# Changing a minibinder against a CarD family regulator

The target is a CarD family transcriptional regulator from Lachnospiraceae, possibly a single domain of that protein. Its site is a patch of β-strands and the loops around them. The binder has 63 residues, with two helices joined by a loop and a short strand.

Target sequence: MFEIGAYIVYGDNGVCQVEKIGGLQLAGADKEKLYYTLRPYYDKEGVIYTPVDNHRVTMREIITKEEARHLIDEISTIEVLQDKGKKQSEEEYKEIVRKCDCRELVKVIKTIYFRKQKRLKEGKKVISLDERYFKIAEDNLYGELGVVFQVEKRKIKDVVIGQLKERKKEEKN

Starting binder: VEEVKRLLREALEEFFERVRRRQRRQGRDDGGIYLNRKERIEMSRIERIAAYLIRKEEERERQ

Predicted starting complex, target first:
């Protein structure tokens, strides 16, 4: 059970802060059912109520600074996803987003980044499915790391993209 | 006081049902209740009005 004030990832909604734990006092007679009141970190005007035992949504504390640092150091070695065609790729992207695993989100970002670079070199259009999930993966990953390090998402993006470019440079040499 | 509480619960259930219908249209049916800015403001107003009415009814019943 998370504590009040904790920062958690709540599904693909990103980082939220636990504002309150309790029965949903005005919602009905079920006083035994406990809810989190979640405040989205990047949308302070929204509110989410969810049962504390909601198994349909992934809930976890944000990763530690040490875990985040290790993840960033590993970006160059994380393998890209296999190209499985549009339908299977979308199902895979959806599952990765649902699970909220930072390493898997990096896989999505790397896969789409390098595919986009290759397609642009070949004079091809970018893939709209890729652009949609790239944005989602970036928002979720950079949002979480931004909270962990207390910096803007843009600073996280610069670091991540820099690591991606370093891997490509090393491979050429 | 119990009658007032019952009516307020009914109003809240109607409010939450509207929220659930909206979020289902947006593809969200995961057990969470997602309030946007307008709905958060409406919920806050409902809570304030409920507290006031319950307090006034309690005062009335003591007289």
């Amino acid at each position: 059970m998370f504590e009040i004030g904790a920062y958690i990832v709540y599904g693909d909604n990103g980082v939220c802060q636990v504002e309150k734990i309790g029965g949903l006092q005005l919602a009905g007679a079920d006083k035994e059912k406990l809810y989190y009141t979640l405040r989205p970190y990047y949308d302070k005007e929204g509110v989410i109520y969810t049962p504390v035992d909601n198994h349909r949504v992934t809930m976890r504390e944000i990763i530690t600074k040490e875990e985040a640092r290790h993840l960033i150091d590993e970006i160059s070695t994380i393998e890209v996803l296999q190209d499985k065609g549009k339908k299977q790729s979308e199902e895979e992207y959806k599952e990765i987003v649902r699970k909220c695993d930072c390493r898997e989100l990096v896989k999505v970002i790397k896969t789409i980044y390098f595919r986009k670079q290759k397609r642009l070199k070949e004079g091809k259009k970018v893939i709209s499915l890729d652009e949609r999930y790239f944005k989602i993966a970036e928002d979720n990953l950079y949002g979480e790391l931004g909270v962990v390090f207390q910096v803007e998402k843009r600073k996280i993006k610069d670091v991540v993209i820099g690591q991606l470019k370093e891997r490509k440079k090393e491979e050429k040499n | 006081v119990e009658e007032v509480k019952r009516l307020l619960r009914e109003a809240l259930e109607e409010f939450f049902e509207r929220v659930r219908r909206r979020q289902r249209r947006q593809g969200r049916d995961d057990g969470g209740i997602y309030l946007n800015r307008k709905e958060r403001i409406e919920m806050s107003r409902i809570e304030r009005i409920a507290a006031y009415l319950i307090r006034k009814e309690e005062e009335r019943e003591r007289q």

All structures and effects on binding here come from prediction, so they are plausible estimates rather than measurements. Each mutant is made from, and compared with, the best design so far, called the template. Changes always refer to the binder.

## 1. I33Y+E47Q

Q: What does I33Y+E47Q, in the strand and the second helix, do to the starting design?

A: Predicted affinity rises, and both changes are kept. Binder Y33 retains the backbone hydrogen bonding and side-chain contact that isoleucine has with target Y49, and also reaches target Y35. Binder Q47 rests against target L26, as the glutamate does. Extra aromatic contact or less charge beside a leucine could each help.

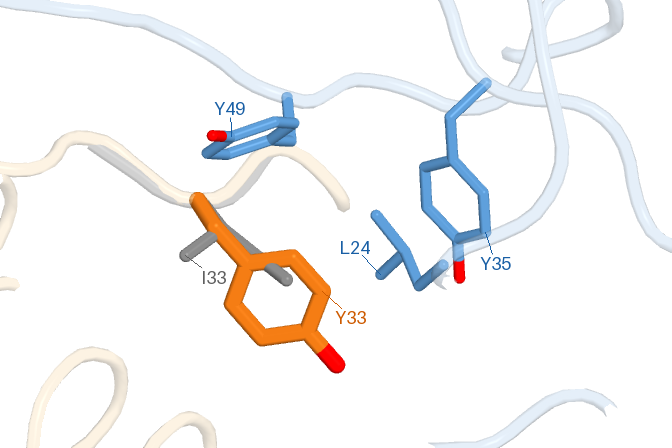
I33Y near target L24, Y35 and Y49, with the old side chain gray, the new one orange and target residues blue. The close-ups each come from a single predicted structure, whose polar contacts are dashed; some don't hold up in repeat predictions, and the text doesn't count them.

## 2. D30N

Q: How does the loop change D30N fare?

A: It scores above the template and replaces it. Like aspartate, binder N30 touches target V57 and hydrogen-bonds to target N54 through the backbone. It also lies against target Y10 and hydrogen-bonds to it, so a neutral amide probably suits this spot better. Nearby, binder Y34 trades target Y10 for P40 and a hydrogen bond to D43, while binder Y33 leaves target Y35.

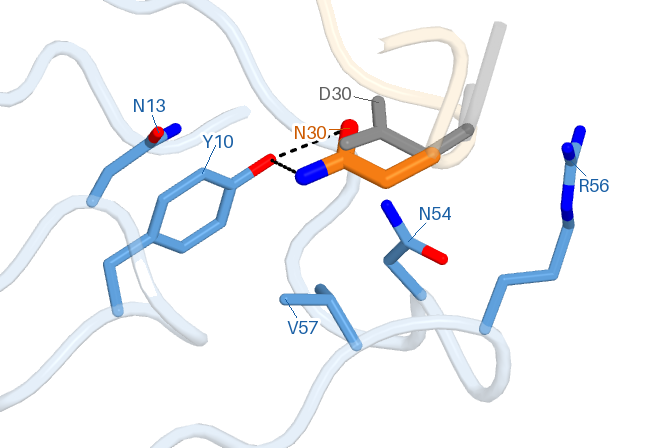
D30N with target Y10, N13, N54, R56 and V57.

## 3. L12F+E13G+G32W+R40L

Q: What follows from L12F+E13G+G32W+R40L, spread over both helices and the loop?

A: Predicted binding is greatly reduced. Binder F12 and W32 settle against target L26 and T50, respectively, but G13 gives up target A27. Binder L40 escapes the like charge of target R39 yet loses arginine's hydrogen bond to the backbone of target E45. The salt bridge from binder D29 to target R56 also goes. No single cause can be separated out.

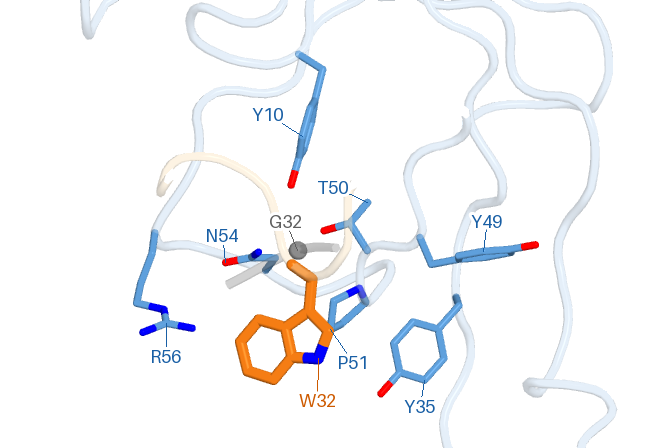
G32W with target Y10, Y35, Y49, T50, P51, N54 and R56.

## 4. F16Y+Y33M

Q: What is the effect of F16Y+Y33M, in the first helix and the strand?

A: Predicted affinity falls. In the template, binder F16 meets target L24, L26 and Y49, whereas Y16 keeps only L24. Binder M33 preserves the backbone pairing but loses tyrosine's side-chain contacts with target L24 and Y49. A new hydrogen bond from binder Q47 to target Q25 apparently cannot make up for the thinner hydrophobic cluster.

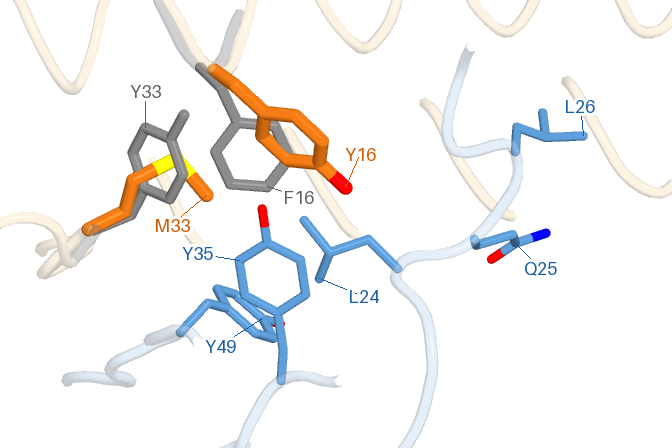
Y33M and F16Y with target L24, Q25, L26, Y35 and Y49.

## 5. L35K

Q: What happens with L35K in the strand?

A: The mutant scores far below the template, and its placement on the target becomes uncertain. Binder L35 pairs its backbone with target V47 and lays its side chain against target V47 and Y49. A charge is probably costly on that nonpolar surface, though lysine's own contacts cannot be read reliably.

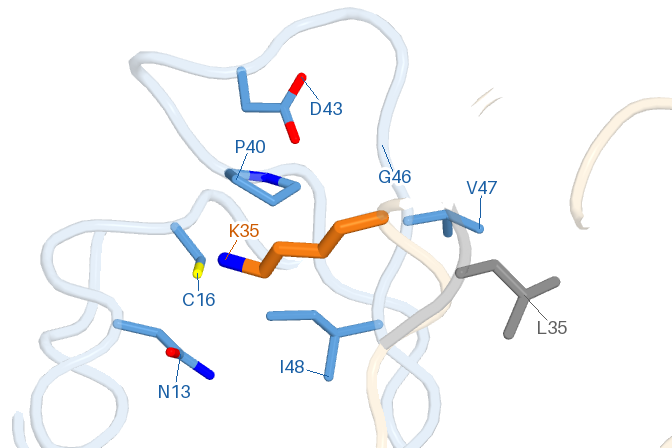
L35K, overlaid on the template's pose, with target N13, C16, P40, D43, G46, V47 and I48.

## 6. L12Y

Q: How does L12Y, in the first helix, compare?

A: Predicted binding is essentially unchanged, so the template stays. Leucine only grazes target Q25 and L26, while tyrosine sits more firmly on L26. Binder E13 meanwhile loses target A27, which may offset any gain.

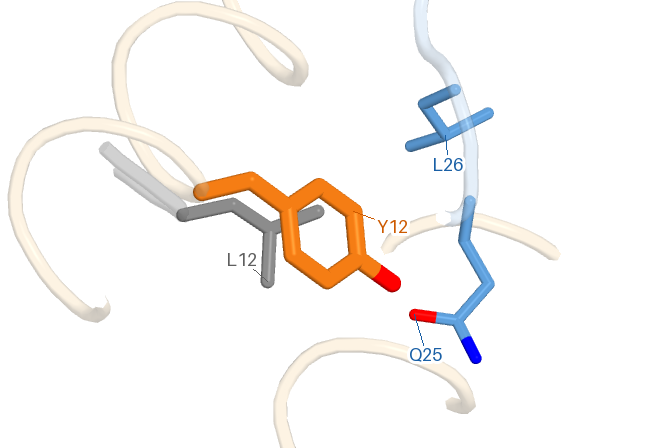
L12Y with target Q25 and L26.

## 7. R9Q

Q: What does R9Q do, earlier in the same helix?

A: It scores about level with the template and is not kept. Arginine leans on target A27, whereas glutamine merely brushes the surrounding loop, and binder E13 again loses A27. These contacts seem to contribute little.

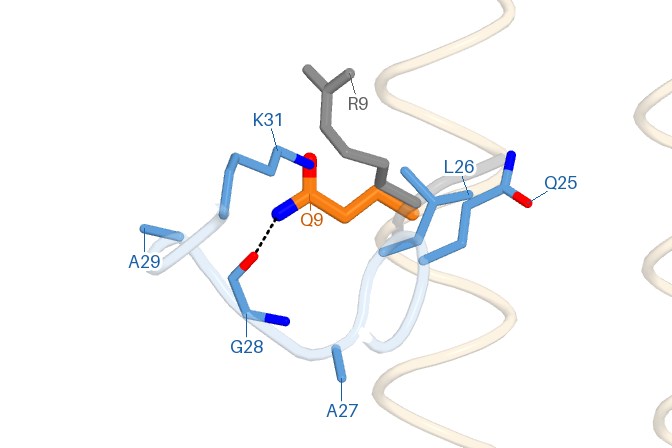
R9Q with target Q25, L26, A27, G28, A29 and K31.

## 8. E10I+L12Y+M43Y+I49E

Q: Where does E10I+L12Y+M43Y+I49E, across both helices, leave the design?

A: Predicted binding is improved, and all four changes enter the template. Binder Y43 takes over methionine's contact with target Y49, perhaps offering a better aromatic fit. Binder Y12 only skims target Q25 and L26, and L12Y alone makes no clear difference. Binder positions 10 and 49 have no lasting target contact before or after, but could affect the helices themselves. The contacts do not settle which change helps.

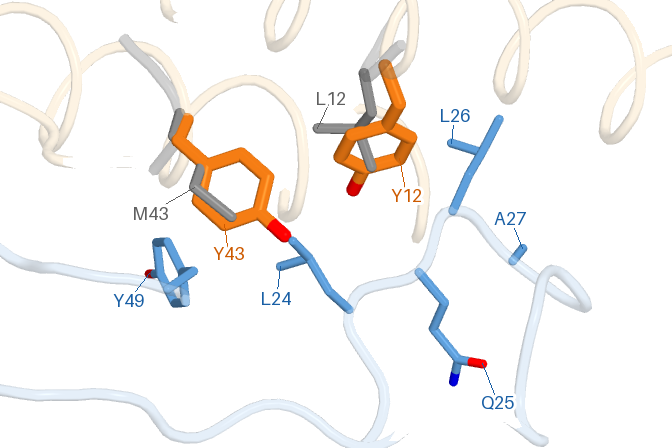
M43Y and L12Y with target L24, Q25, L26, A27 and Y49.

## 9. Y12L+N30E+L35A+I54A

Q: What comes of Y12L+N30E+L35A+I54A, in the helices, loop and strand?

A: Predicted affinity falls sharply. Binder E30 gains a hydrogen bond to target N13, but loses target Y10 and V57 and brings negative charge close to target D12. Binder A35 keeps its backbone pairing but is too short to cover target V47 and Y49. These are the likeliest causes, since binder position 12 stays marginal and position 54 stays off the interface.

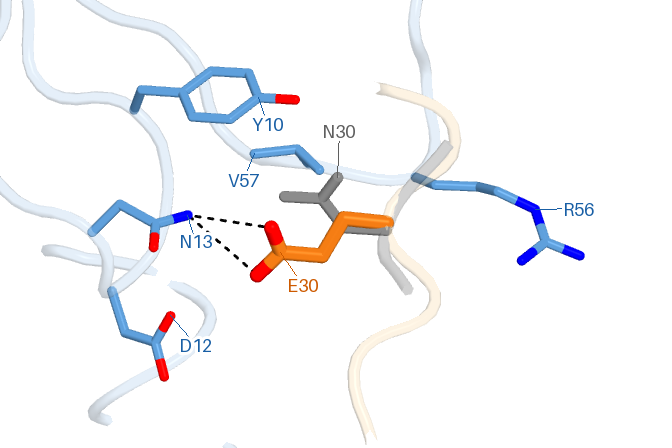
N30E with target Y10, D12, N13, R56 and V57.

## 10. F16Q+Y43F

Q: How does F16Q+Y43F, one change in each helix, perform?

A: It scores well below the template, by a large margin. Binder F43 still meets target Y49, but polar Q16 abandons phenylalanine's contact with target L24, and binder Y33 loses L24 too. That loss is a plausible cause, although the missing hydroxyl at binder position 43 may also matter.

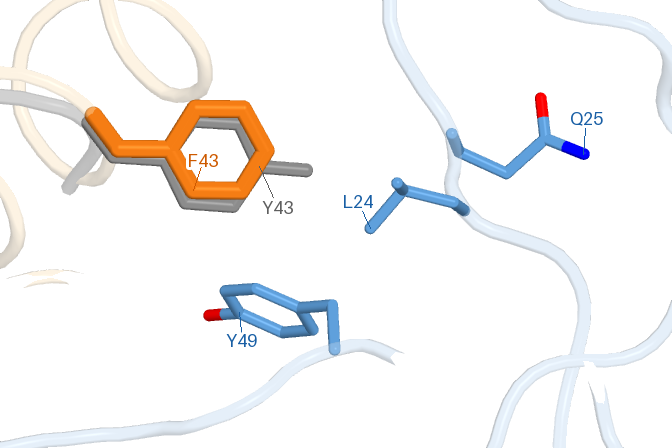
Y43F with target L24, Q25 and Y49.

## 11. Y34W+L35N

Q: What about the adjacent strand changes Y34W+L35N?

A: Predicted binding is strongly reduced. Binder W34 keeps target I48 but loses target N13, P40 and the hydrogen bond to D43, which tryptophan has no hydroxyl to reproduce. Binder N35 retains leucine's partners, but sets a polar amide against target V47 and Y49. Either could be responsible.

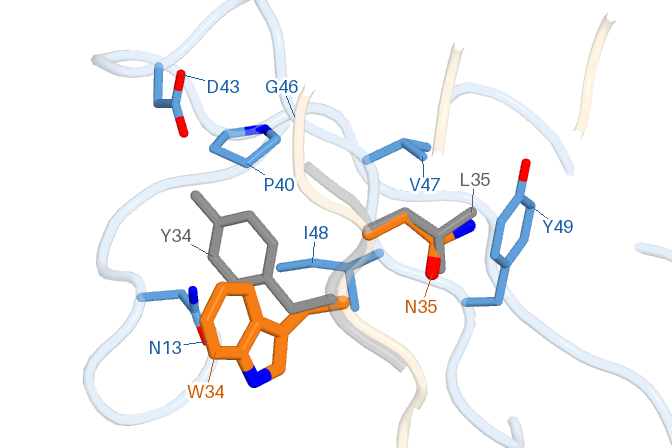
Y34W and L35N with target N13, P40, D43, G46, V47, I48 and Y49.

## 12. L35M

Q: What does L35M do in the strand?

A: Predicted affinity falls. Methionine keeps the backbone pairing with target V47 and the side-chain contacts with target V47 and Y49, so the contacts alone do not explain the drop. Leucine's branched, less flexible shape may fit better.

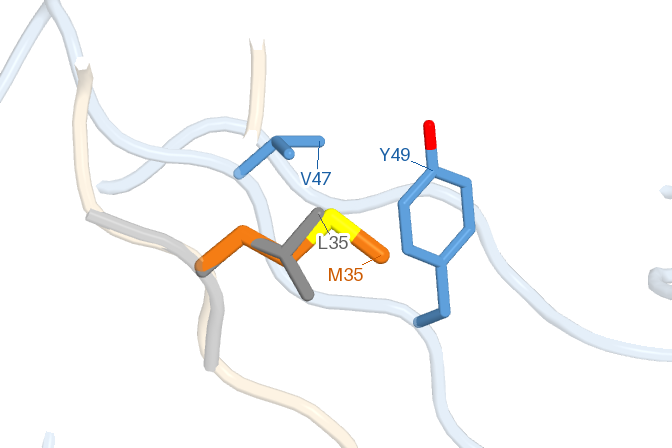
L35M with target V47 and Y49.

## 13. L53Y

Q: What results from L53Y in the second helix?

A: Predicted binding holds about steady, and the change is not kept. Neither side chain engages the target consistently. A hydrogen bond appears between binder Y43 and the backbone of target L24, without evident benefit.

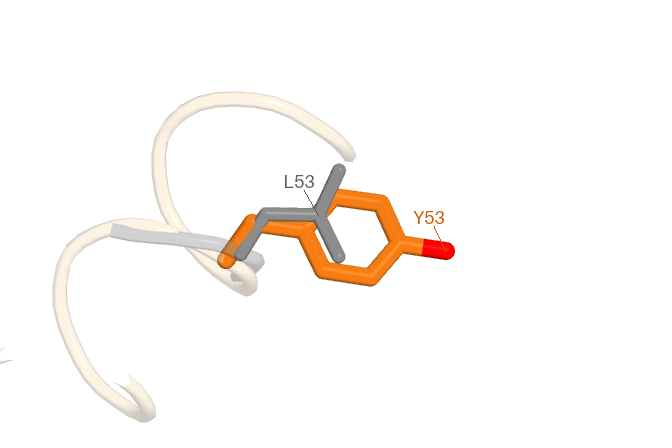
L53Y, with no target residue near enough to be drawn.

## 14. F16L+R28H

Q: How does F16L+R28H, in the first helix and the loop, turn out?

A: This mutant scores below the template. Binder L16 only grazes target L24, where phenylalanine makes solid contact, and H28 loses arginine's faint contact with target D12 and N13. The smaller side chain at binder position 16 is a likely contributor, but is not tested alone.

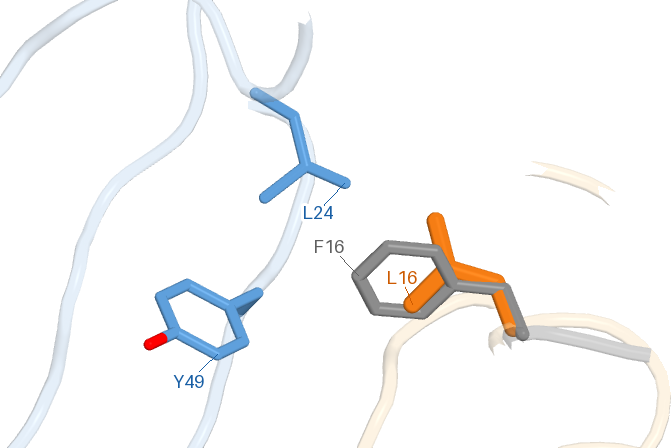
F16L with target L24 and Y49.

## 15. I10K+Y12W+F16G+G31N

Q: What is the outcome of I10K+Y12W+F16G+G31N, in the first helix and the loop?

A: There is a large fall in predicted affinity. Binder W12 reaches target L26 and A27, N31 reaches target R56, and K10 stays off the interface. However, binder G16 has no side chain for target L24 and may weaken its helix, while binder N30 loses target Y10 and V57. The new contacts apparently do not replace the old.

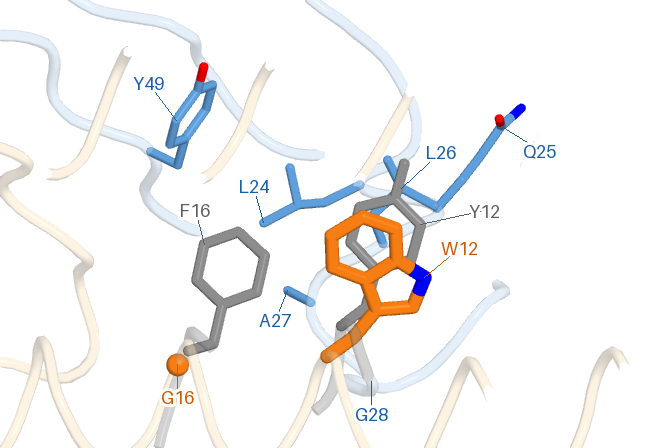
Y12W and F16G with target L24, Q25, L26, A27, G28 and Y49.

## 16. L8E+I10V+G31D+L35N

Q: How does L8E+I10V+G31D+L35N, in the first helix, loop and strand, compare?

A: Predicted binding is much reduced, and no dependable binding arrangement emerges. In the template, binder L8 and I10 lie off the interface, and G31 skirts target P51, N54 and R56. A polar residue replacing binder L35 is again suspect, though the other changes could disturb the helix or loop.

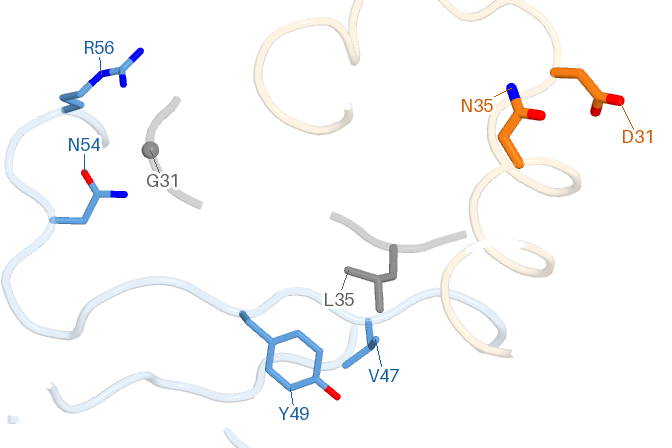
L35N and G31D, overlaid on the template's pose, with target V47, Y49, N54 and R56.

## 17. F16V+Y33H

Q: What does F16V+Y33H do in the first helix and the strand?

A: The pair scores far below the template. Binder V16 no longer reaches target L24. Binder H33 keeps the backbone pairing with target Y49 but loses side-chain contact with both L24 and Y49. Smaller side chains probably leave this hydrophobic patch poorly covered.

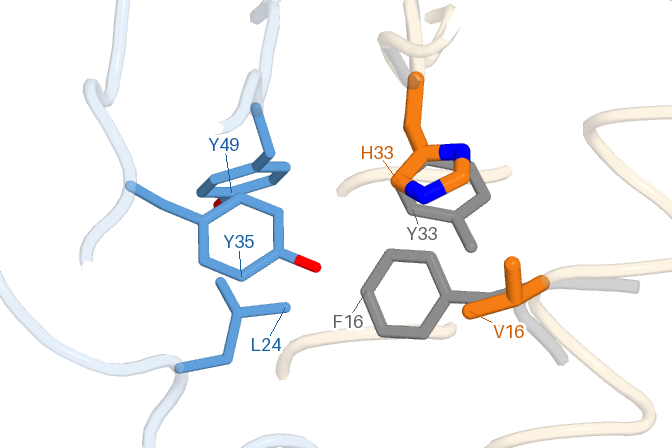
Y33H and F16V with target L24, Y35 and Y49.

## What the target wants from a binder

The best design is mutant 8, which carries E10I+L12Y+D30N+I33Y+M43Y+E47Q+I49E. It scores far above the starting design, and its interface is predicted with confidence.

Final binder: VEEVKRLLRIAYEEFFERVRRRQRRQGRDNGGYYLNRKERIEYSRIQREAAYLIRKEEERERQ

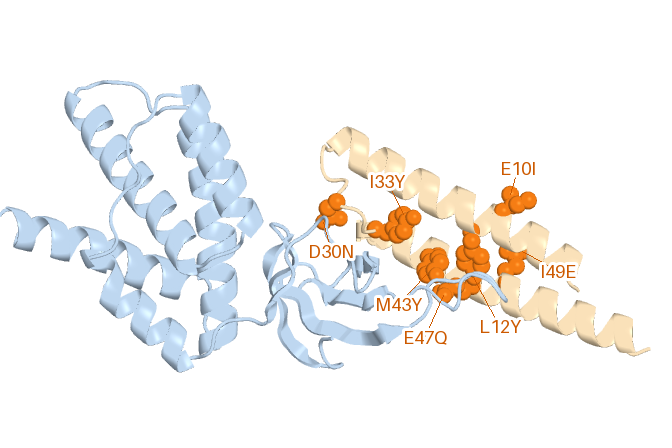
The final complex, with the target pale blue, the binder pale orange and side chains that differ from the start as orange spheres.

The predictions favor a binder strand that pairs with target V47 and Y49 through the backbones of binder positions 35 and 33, with well-fitting side chains around it. Leucine is preferred at binder position 35, where even methionine falls short. Binder F16 and Y33 cover target L24, while Y33 and Y43 meet target Y49. Every mutant replacing F16 or Y33 scores lower, though always with other changes present.

Among the polar contacts, the predictions favor neutral N30 on the binder beside target Y10. The best design also keeps binder Y34 hydrogen-bonded to target D43, binder R40 hydrogen-bonded to the backbone of target E45, and salt bridges from binder D29 and R37 to target R56 and E45, respectively. These are not tested individually.

Binder positions 9, 12 and 53 tolerate the single changes tried. The predictions argue against charged, polar or tiny side chains at binder position 35, acidic ones at 30, and smaller or more polar replacements for the rings at 16 and 33.